Engineer: The surface this nanobody covers on its target, a bacterial TDP-4-oxo-6-deoxy-alpha-D-glucose-3,4-oxoisomerase, takes in a pair of strands, the loop between them, and the C-terminal helix and tail.

The target sequence is: MRGGHAFKEQREFIVALSGSFNVFVDDGIHKQSFSLNRSYYGLYIPCGLWRQMENFSTNALALVLSSTKFIESDYIRDYNAFLKYRREYEKQHI

The starting nanobody is: QVQLQESGGGLVQAGGSLRLSCAASGRTFSIAKMAWFRQTPGKEREFVAAIYLKVDRLLYADSVKGRLTISRGNAKNTVSLQMNVLKPDDTAVYYCAARYGPFSLKMKYWGQGTQVTVSS

Modelled complex:
């Protein structure tokens, strides 16, 4: 299990360069796991989603492309903080 | 594309009830969330309630919990807002909104609004 967090504004694209793994995504209401097992497609993760990678095969290698440089204040690393953030977001009209 | 049409607004005495309806037409298969917002002049739109169509979950603003109930309507692609024990503070234009897909962020489609007026 690796990479549990959400971003307020950053977006990601994740590819399995070798092997396979699952990407678990959670918007505070819906949950889904995606299997990544080919290098010619990937998973786009918009901002405001909790995600973590799991069930790595032997020699699995993940490429993670990010829309911005590292910005610590954009991370939500605590799952309960993510749930609070997302609940307030769901009440916004924008 | 999706079009939303609200109905059921009007004038009601305090303590009374109204039922609003929102019908969605167009590419409705992909709609995952429908919601009600309300707006009084000079203020930003305020969240009222939402229904998550793919998982049958509901979300309410604290100010309306227990008095207003969002549900699926009788007609296909319709949601309703049952409004009970209405107060003058509930007076506003009520807007229906929708967005595609789970995991999406922004409300994409909006109706024209329906006026609700609660007199004392």
């Amino acid at each position: 299990m690796r990479g549990g967090h959400a971003f307020k504004e950053q977006r990601e694209f994740i590819v399995a360069l070798s092997g396979s793994f699952n990407v678990f995504v959670d918007d505070g209401i819906h949950k889904q796991s995606f299997s990544l097992n080919r290098s010619y497609y990937g998973l786009y993760i918009p901002c405001g989603l909790w995600r973590q990678m799991e069930n790595f095969s032997t020699n699995a290698l993940a490429l993670v492309l990010s829309s911005t440089k590292f910005i610590e204040s954009d991370y939500i690393r605590d799952y309960n903080a993510f749930l609070k953030y997302r609940r307030e977001y769901e009440k916004q009209h924008i | 594309q999706v079009q939303l049409q609200e109905s059921g607004g009007g004038l009601v005495q305090a303590g009374g009830s109204l039922r609003l309806s929102c019908a969605a037409s167009g590419r409705t298969f992909s709609i995952a969330k429908m919601a009600w917002f309300r707006q009084t002049p000079g203020k930003e739109r305020e969240f009222v309630a939402a229904i998550y169509l793919k998982v049958d979950r509901l979300l309410y603003a604290d100010s309306v919990k227990g008095r207003l109930t969002i549900s699926r309507g009788n007609a296909k692609n319709t949601v309703s807002l049952q409004m009970n024990v209405l107060k003058p503070d509930d007076t506003a234009v009520y807007y229906c909104a929708a967005r595609y897909g789970p995991f999406s962020l922004k409300m994409k489609y909006w109706g024209q609004g329906t006026q609700v007026t609660v007199s004392s």

Analyst: All structures and binding effects here are computed predictions, with no experimental measurement involved. Numbering runs sequentially along each chain, without an antibody scheme. Every mutation is in the binder, and each variant is compared with the template, the best design up to that point.

Engineer: What does K54→S do in CDR2?

Analyst: The lysine only grazes target H30. With serine, predicted affinity falls, so the template stays. No reliable pose emerges, but serine may be too short to reach the histidine.

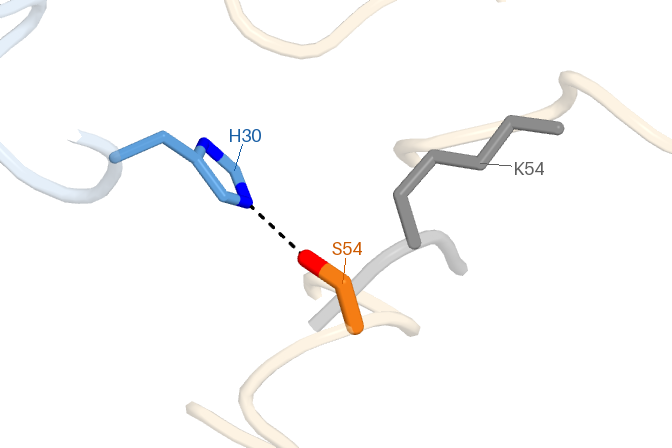
K54→S beside target H30, with the old side chain gray, the new one orange and target residues blue. Throughout, dashed lines are the polar contacts of just the one model drawn; the text counts only contacts that most of the models share.

Engineer: And A32→S + K106→R + M107→I?

Analyst: A32 in CDR1 has no steady partner, while in CDR3, K106 rests on target I94 and M107 brushes it. The combination is predicted to be beneficial and becomes the template. S32 skims target H30, and neither R106 nor I107 holds a contact. Binder K33 gains a hydrogen bond to the target H93 backbone and, along with binder F37, now lies against target I94. Binder F37, S104 and W110 lose contacts with target Q92, R86 and H93, respectively. The tail may be better seated, though no single mutation can take the credit.

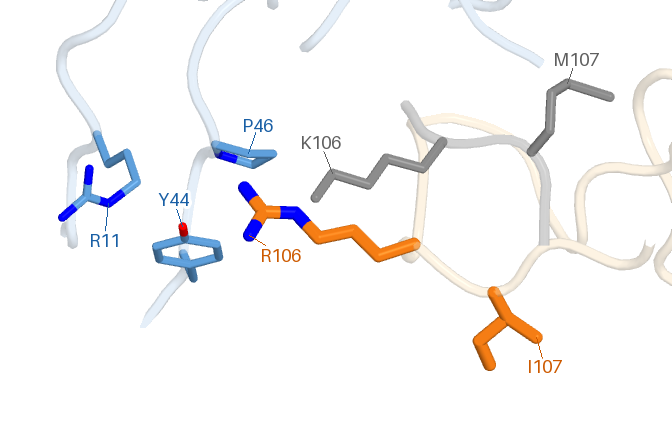
K106→R + M107→I near target R11, Y44 and P46, with the old binder laid onto the new pose.

Engineer: How does V55→T + A97→S fare?

Analyst: V55 in CDR2 sits against target H30, and A97 in CDR3 against target I94. Predicted binding is greatly reduced, with no dependable pose. Both mutations put a hydroxyl into a packing contact, where burying it may be costly.

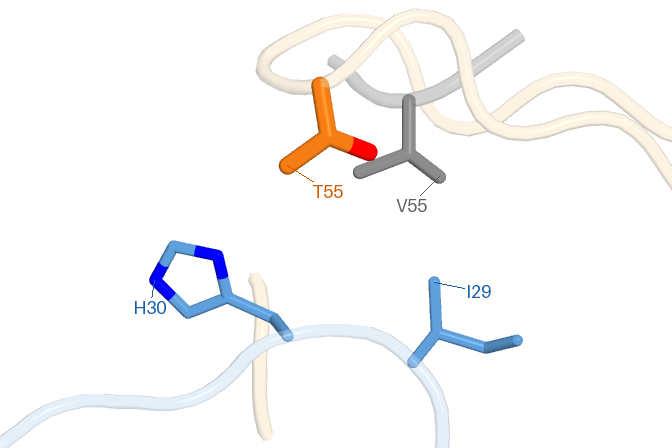
V55→T with target I29 and H30.

Engineer: What about R99→S in CDR3?

Analyst: R99 forms a salt bridge with target E90, and both leans on target I94 and hydrogen-bonds to its backbone. It also lies near the positive target R86. The mutation is computed to be unfavorable. Serine keeps only the I94 packing. Binder R106 takes over the salt bridge, along with the nearness to R86, and binder L59 meets target R87, but these apparently fail to compensate.

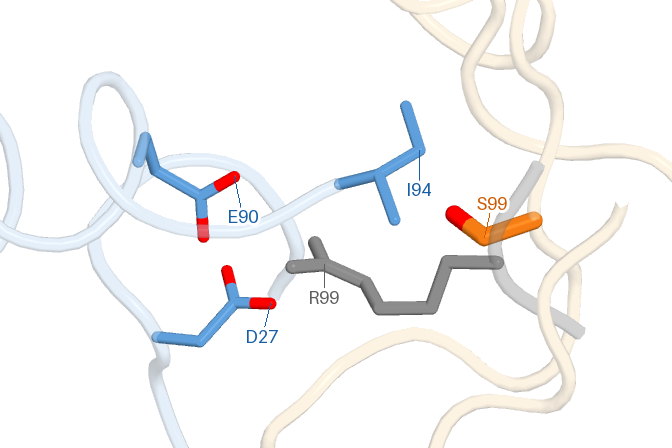
R99→S with target D27, E90 and I94.

Engineer: Suppose it is A98→I + R99→G?

Analyst: A98 lightly touches target I94, next to R99 with its bonds to target E90 and I94. This is a far poorer predicted binder, and its placement is uncertain. Glycine removes the arginine's side-chain interactions and may loosen CDR3, while isoleucine could crowd the loop's base.

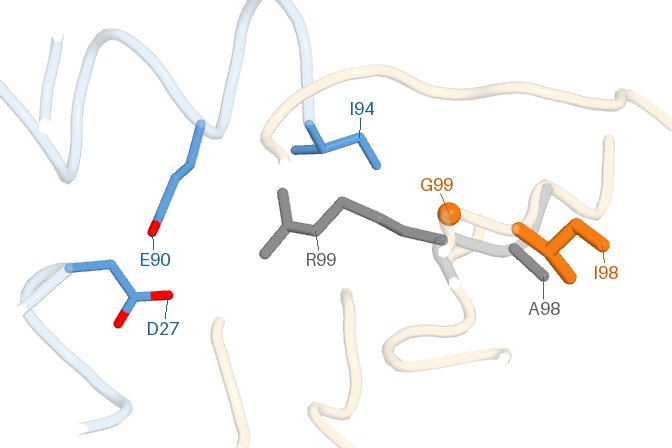
A98→I + R99→G with target D27, E90 and I94.

Engineer: What comes of K33→R + V55→G?

Analyst: K33 in CDR1 pairs with the charge of target E90, hydrogen-bonds to the backbones of target E90 and H93, and lies along target I94. V55 contacts target H30. Predicted affinity falls sharply. Arginine preserves the lysine's interactions, whereas glycine lets go of H30. That points toward the missing valine, although arginine's bulk could also matter.

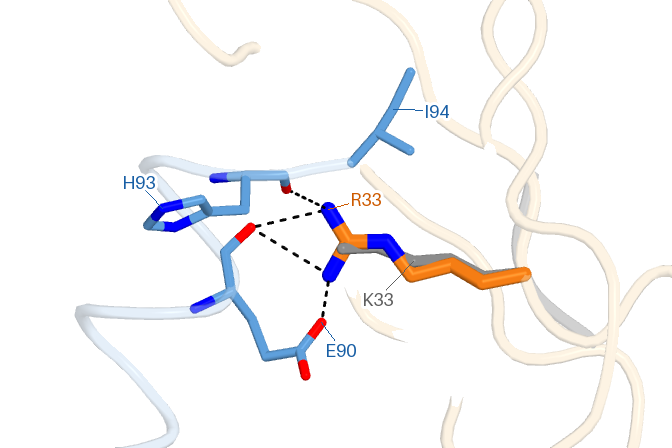
K33→R with target E90, H93 and I94.

Engineer: And A98→P + F103→N?

Analyst: A98 just reaches target I94, while F103 in CDR3 nestles among target V25, D26, D27, H30, K31, Q32 and L49. The pair is predicted to be strongly deleterious and yields no trustworthy pose. A small polar amide probably cannot replace the phenyl ring, and proline may distort the backbone.

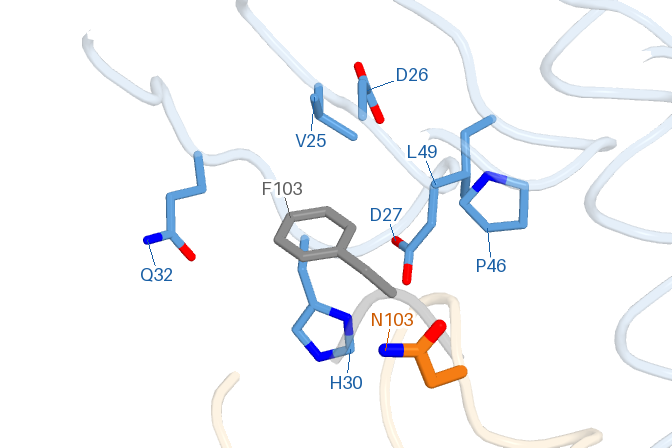
F103→N laid onto the earlier design's pose, with target V25, D26, D27, H30, Q32, P46 and L49.

Engineer: How about K54→L?

Analyst: The template's lysine still makes only glancing contact with target H30. Predicted binding is improved, and this mutation is carried forward. Leucine settles against the histidine. Given the serine result, removing the charge seems insufficient: the gain likely comes from nonpolar surface that reaches the ring.

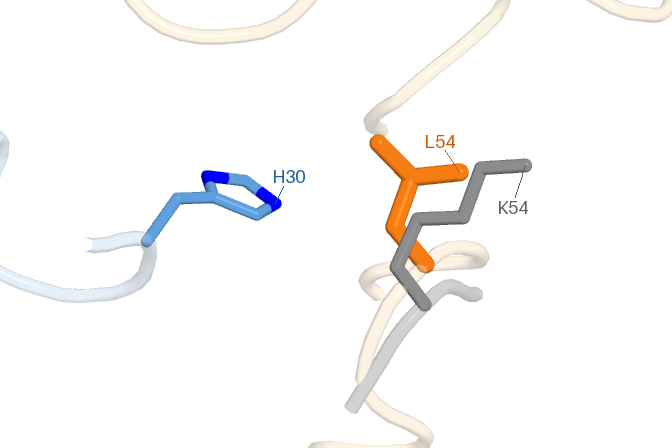
K54→L with target H30.

Engineer: What happens with Y52→W + L59→H + L105→F?

Analyst: In CDR2, Y52 contacts target I29 and E90 and hydrogen-bonds to the latter, while L59 lies across target E90 and K91. L105 in CDR3 meets target Y89. The set is computed to be highly unfavorable. W52 retains the packing without the hydrogen bond, H59 keeps only K91, and binder D62 loses its salt bridge to target K91. F105 adds target C47, G48 and R86, but that wider contact seems not to offset a weaker hold on the helix.

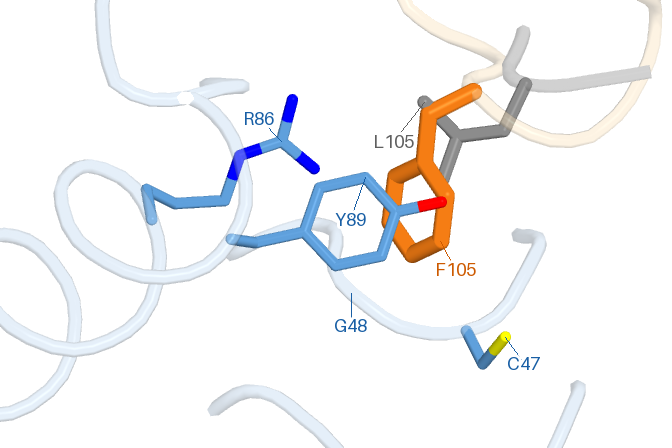
L105→F with target C47, G48, R86 and Y89.

Engineer: And L59→H alone?

Analyst: Replacing only that leucine, which spans target E90 and K91, gives a poorer predicted binder. Histidine merely brushes target I29 and R87, and the bridge from binder D62 to target K91 again disappears. Leucine probably suits the hydrocarbon stems of those charged helix residues. The drop is smaller than with all three mutations, suggesting that Y52→W, L105→F or both add a cost there.

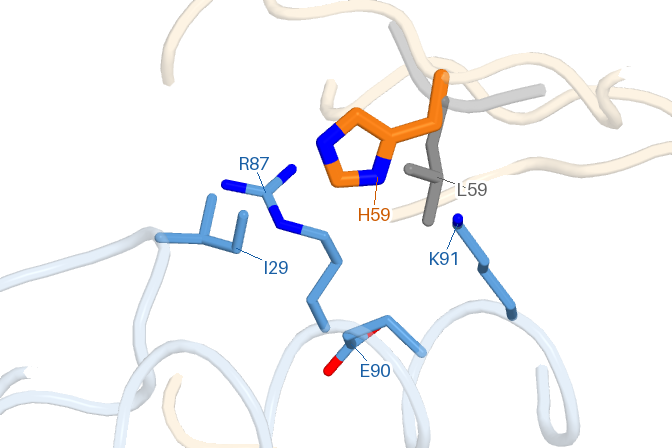
L59→H with target I29, R87, E90 and K91.

Engineer: What does R99→Y give?

Analyst: The arginine links target E90 and I94, close to target R86. With tyrosine, predicted affinity falls steeply, and the model settles on no convincing pose. Taken with serine, this suggests that a flexible, positive side chain is worth more here than relief from any repulsion by R86.

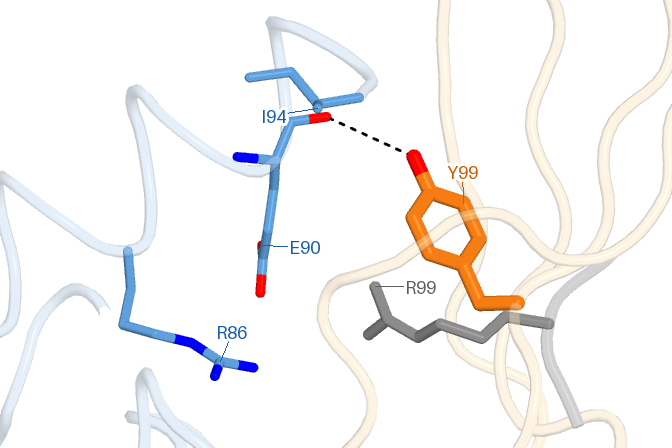
R99→Y with target R86, E90 and I94.

Engineer: How does L53→P + R57→K in CDR2 compare?

Analyst: L53 has no lasting contact, and R57 skims target G28 and I29. This variant is a better predicted binder and takes over as the template. Neither new residue steadily touches the target, so the contacts do not explain the gain. Proline might stiffen the loop in a useful shape, but its effect is not isolated.

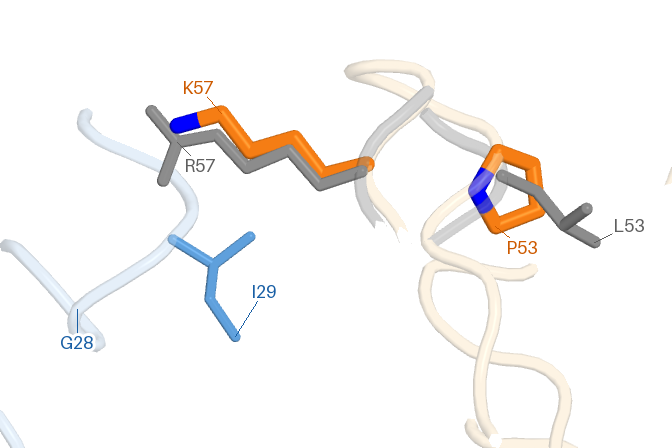
L53→P + R57→K with target G28 and I29.

Engineer: What about F103→Y + K108→M?

Analyst: F103 now lies among target V25, D27, H30, K31, Q32, F34 and L49, and K108 in CDR3 rests on target I94. Predicted binding is much reduced. Tyrosine retains only V25, F34 and L49, methionine keeps I94, and binder R106 gains a hydrogen bond to target Y89. The added hydroxyl may fit poorly in this largely nonpolar patch and shift the ring, though losing the lysine's charge could contribute.

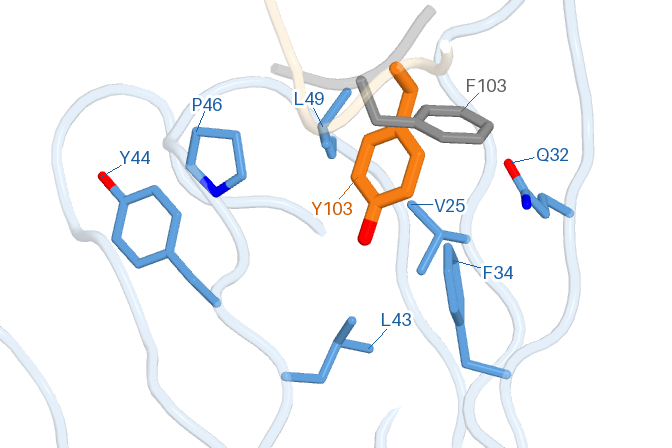
F103→Y with target V25, Q32, F34, L43, Y44, P46 and L49.

Engineer: And L54→I + L59→I + P102→W?

Analyst: L54 and the CDR3 residue P102 both sit against target H30, and L59 covers target E90 and K91. Together the mutations are predicted to be deleterious. I54 loses H30 and I59 loses E90, while W102 keeps H30 and adds target D27 and I29. Isoleucine branches nearer the backbone than leucine, so shape may matter as much as hydrophobicity, although the tryptophan's share is unknown.

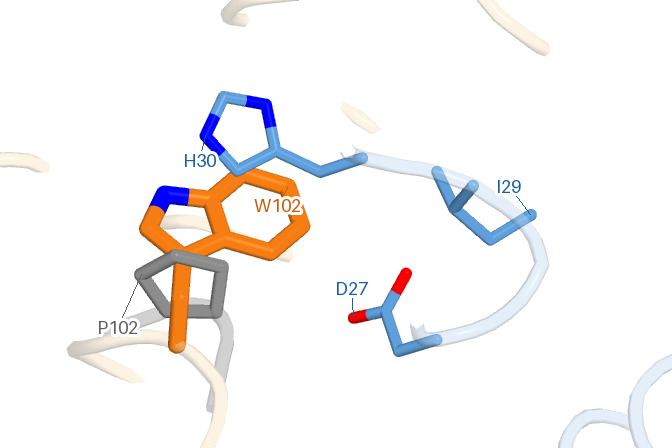
P102→W with target D27, I29 and H30.

Engineer: What is the effect of S32→Y + K33→F + F103→L?

Analyst: S32 grazes target H30, K33 ties together target E90, H93 and I94, and F103 occupies the patch around target V25, F34 and L49. The variant is computed to be very unfavorable, with no clear binding arrangement. Losing the lysine's polar bonds and the ring at position 103 plausibly weakens both sides of the interface.

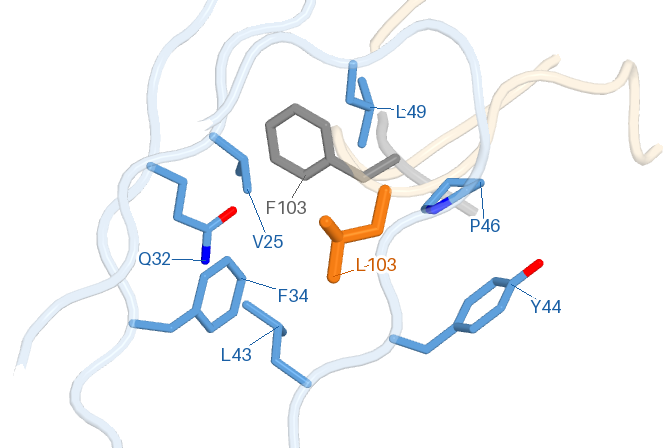
F103→L with target V25, Q32, F34, L43, Y44, P46 and L49.

Engineer: How does K33→F + A97→I fare?

Analyst: K33 bonds to target E90 and H93, and shares target I94 with A97. Predicted affinity falls a long way. F33 simply rests against E90, and I97 finds no stable partner. Binder F37 and R99 lose their packing with target I94, and binder L59 leaves target E90, although binder L105 gains target R86. Phenylalanine cannot supply the lysine's bonds, and the added bulk may displace the tail.

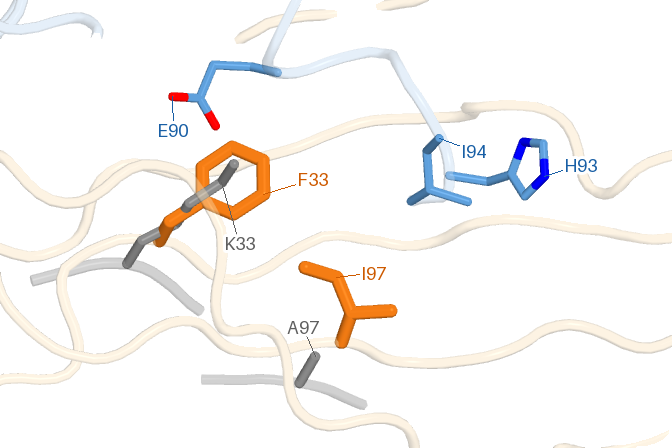
K33→F + A97→I with target E90, H93 and I94.

Engineer: Which design comes out best overall?

Analyst: The one carrying A32→S + L53→P + K54→L + R57→K + K106→R + M107→I. It is a far better predicted binder than the start, and its interface is modelled with moderate confidence.

Its sequence is: QVQLQESGGGLVQAGGSLRLSCAASGRTFSISKMAWFRQTPGKEREFVAAIYPLVDKLLYADSVKGRLTISRGNAKNTVSLQMNVLKPDDTAVYYCAARYGPFSLRIKYWGQGTQVTVSS

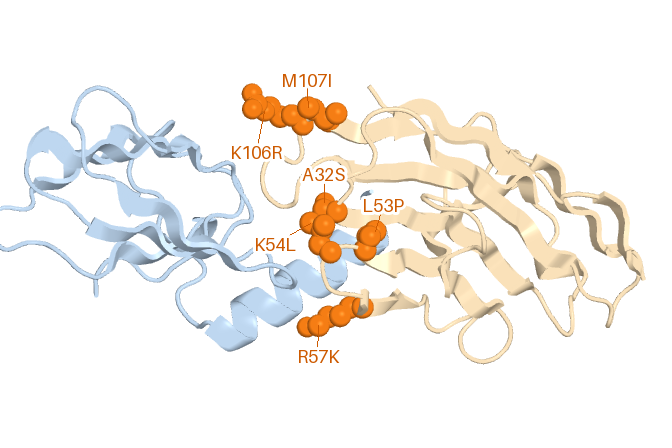
The whole final complex, with the target pale blue, the binder pale orange and side chains that differ from the start as orange spheres.

Engineer: So what does this target want from a binder?

Analyst: Along the helix, the predictions favor positive side chains at binder 33 and 99 and a hydrogen-bonding tyrosine at 52, all engaging target E90. Binder L59 covers target E90 and K91, and binder D62 pairs with that lysine. At the tail, binder K33 and R99 bond to the backbone, while binder F37, K108, W110 and the small A97 surround target I94.

Across the strands and loop, they favor phenylalanine at binder 103, with nonpolar L54, V55 and P102 around target H30. They disfavor serine at binder 54, histidine at 59, and serine or tyrosine at 99. Replacing binder F103, putting an aromatic at 33, or making 55 smaller or polar also looks best avoided, though that evidence comes only from combined mutations.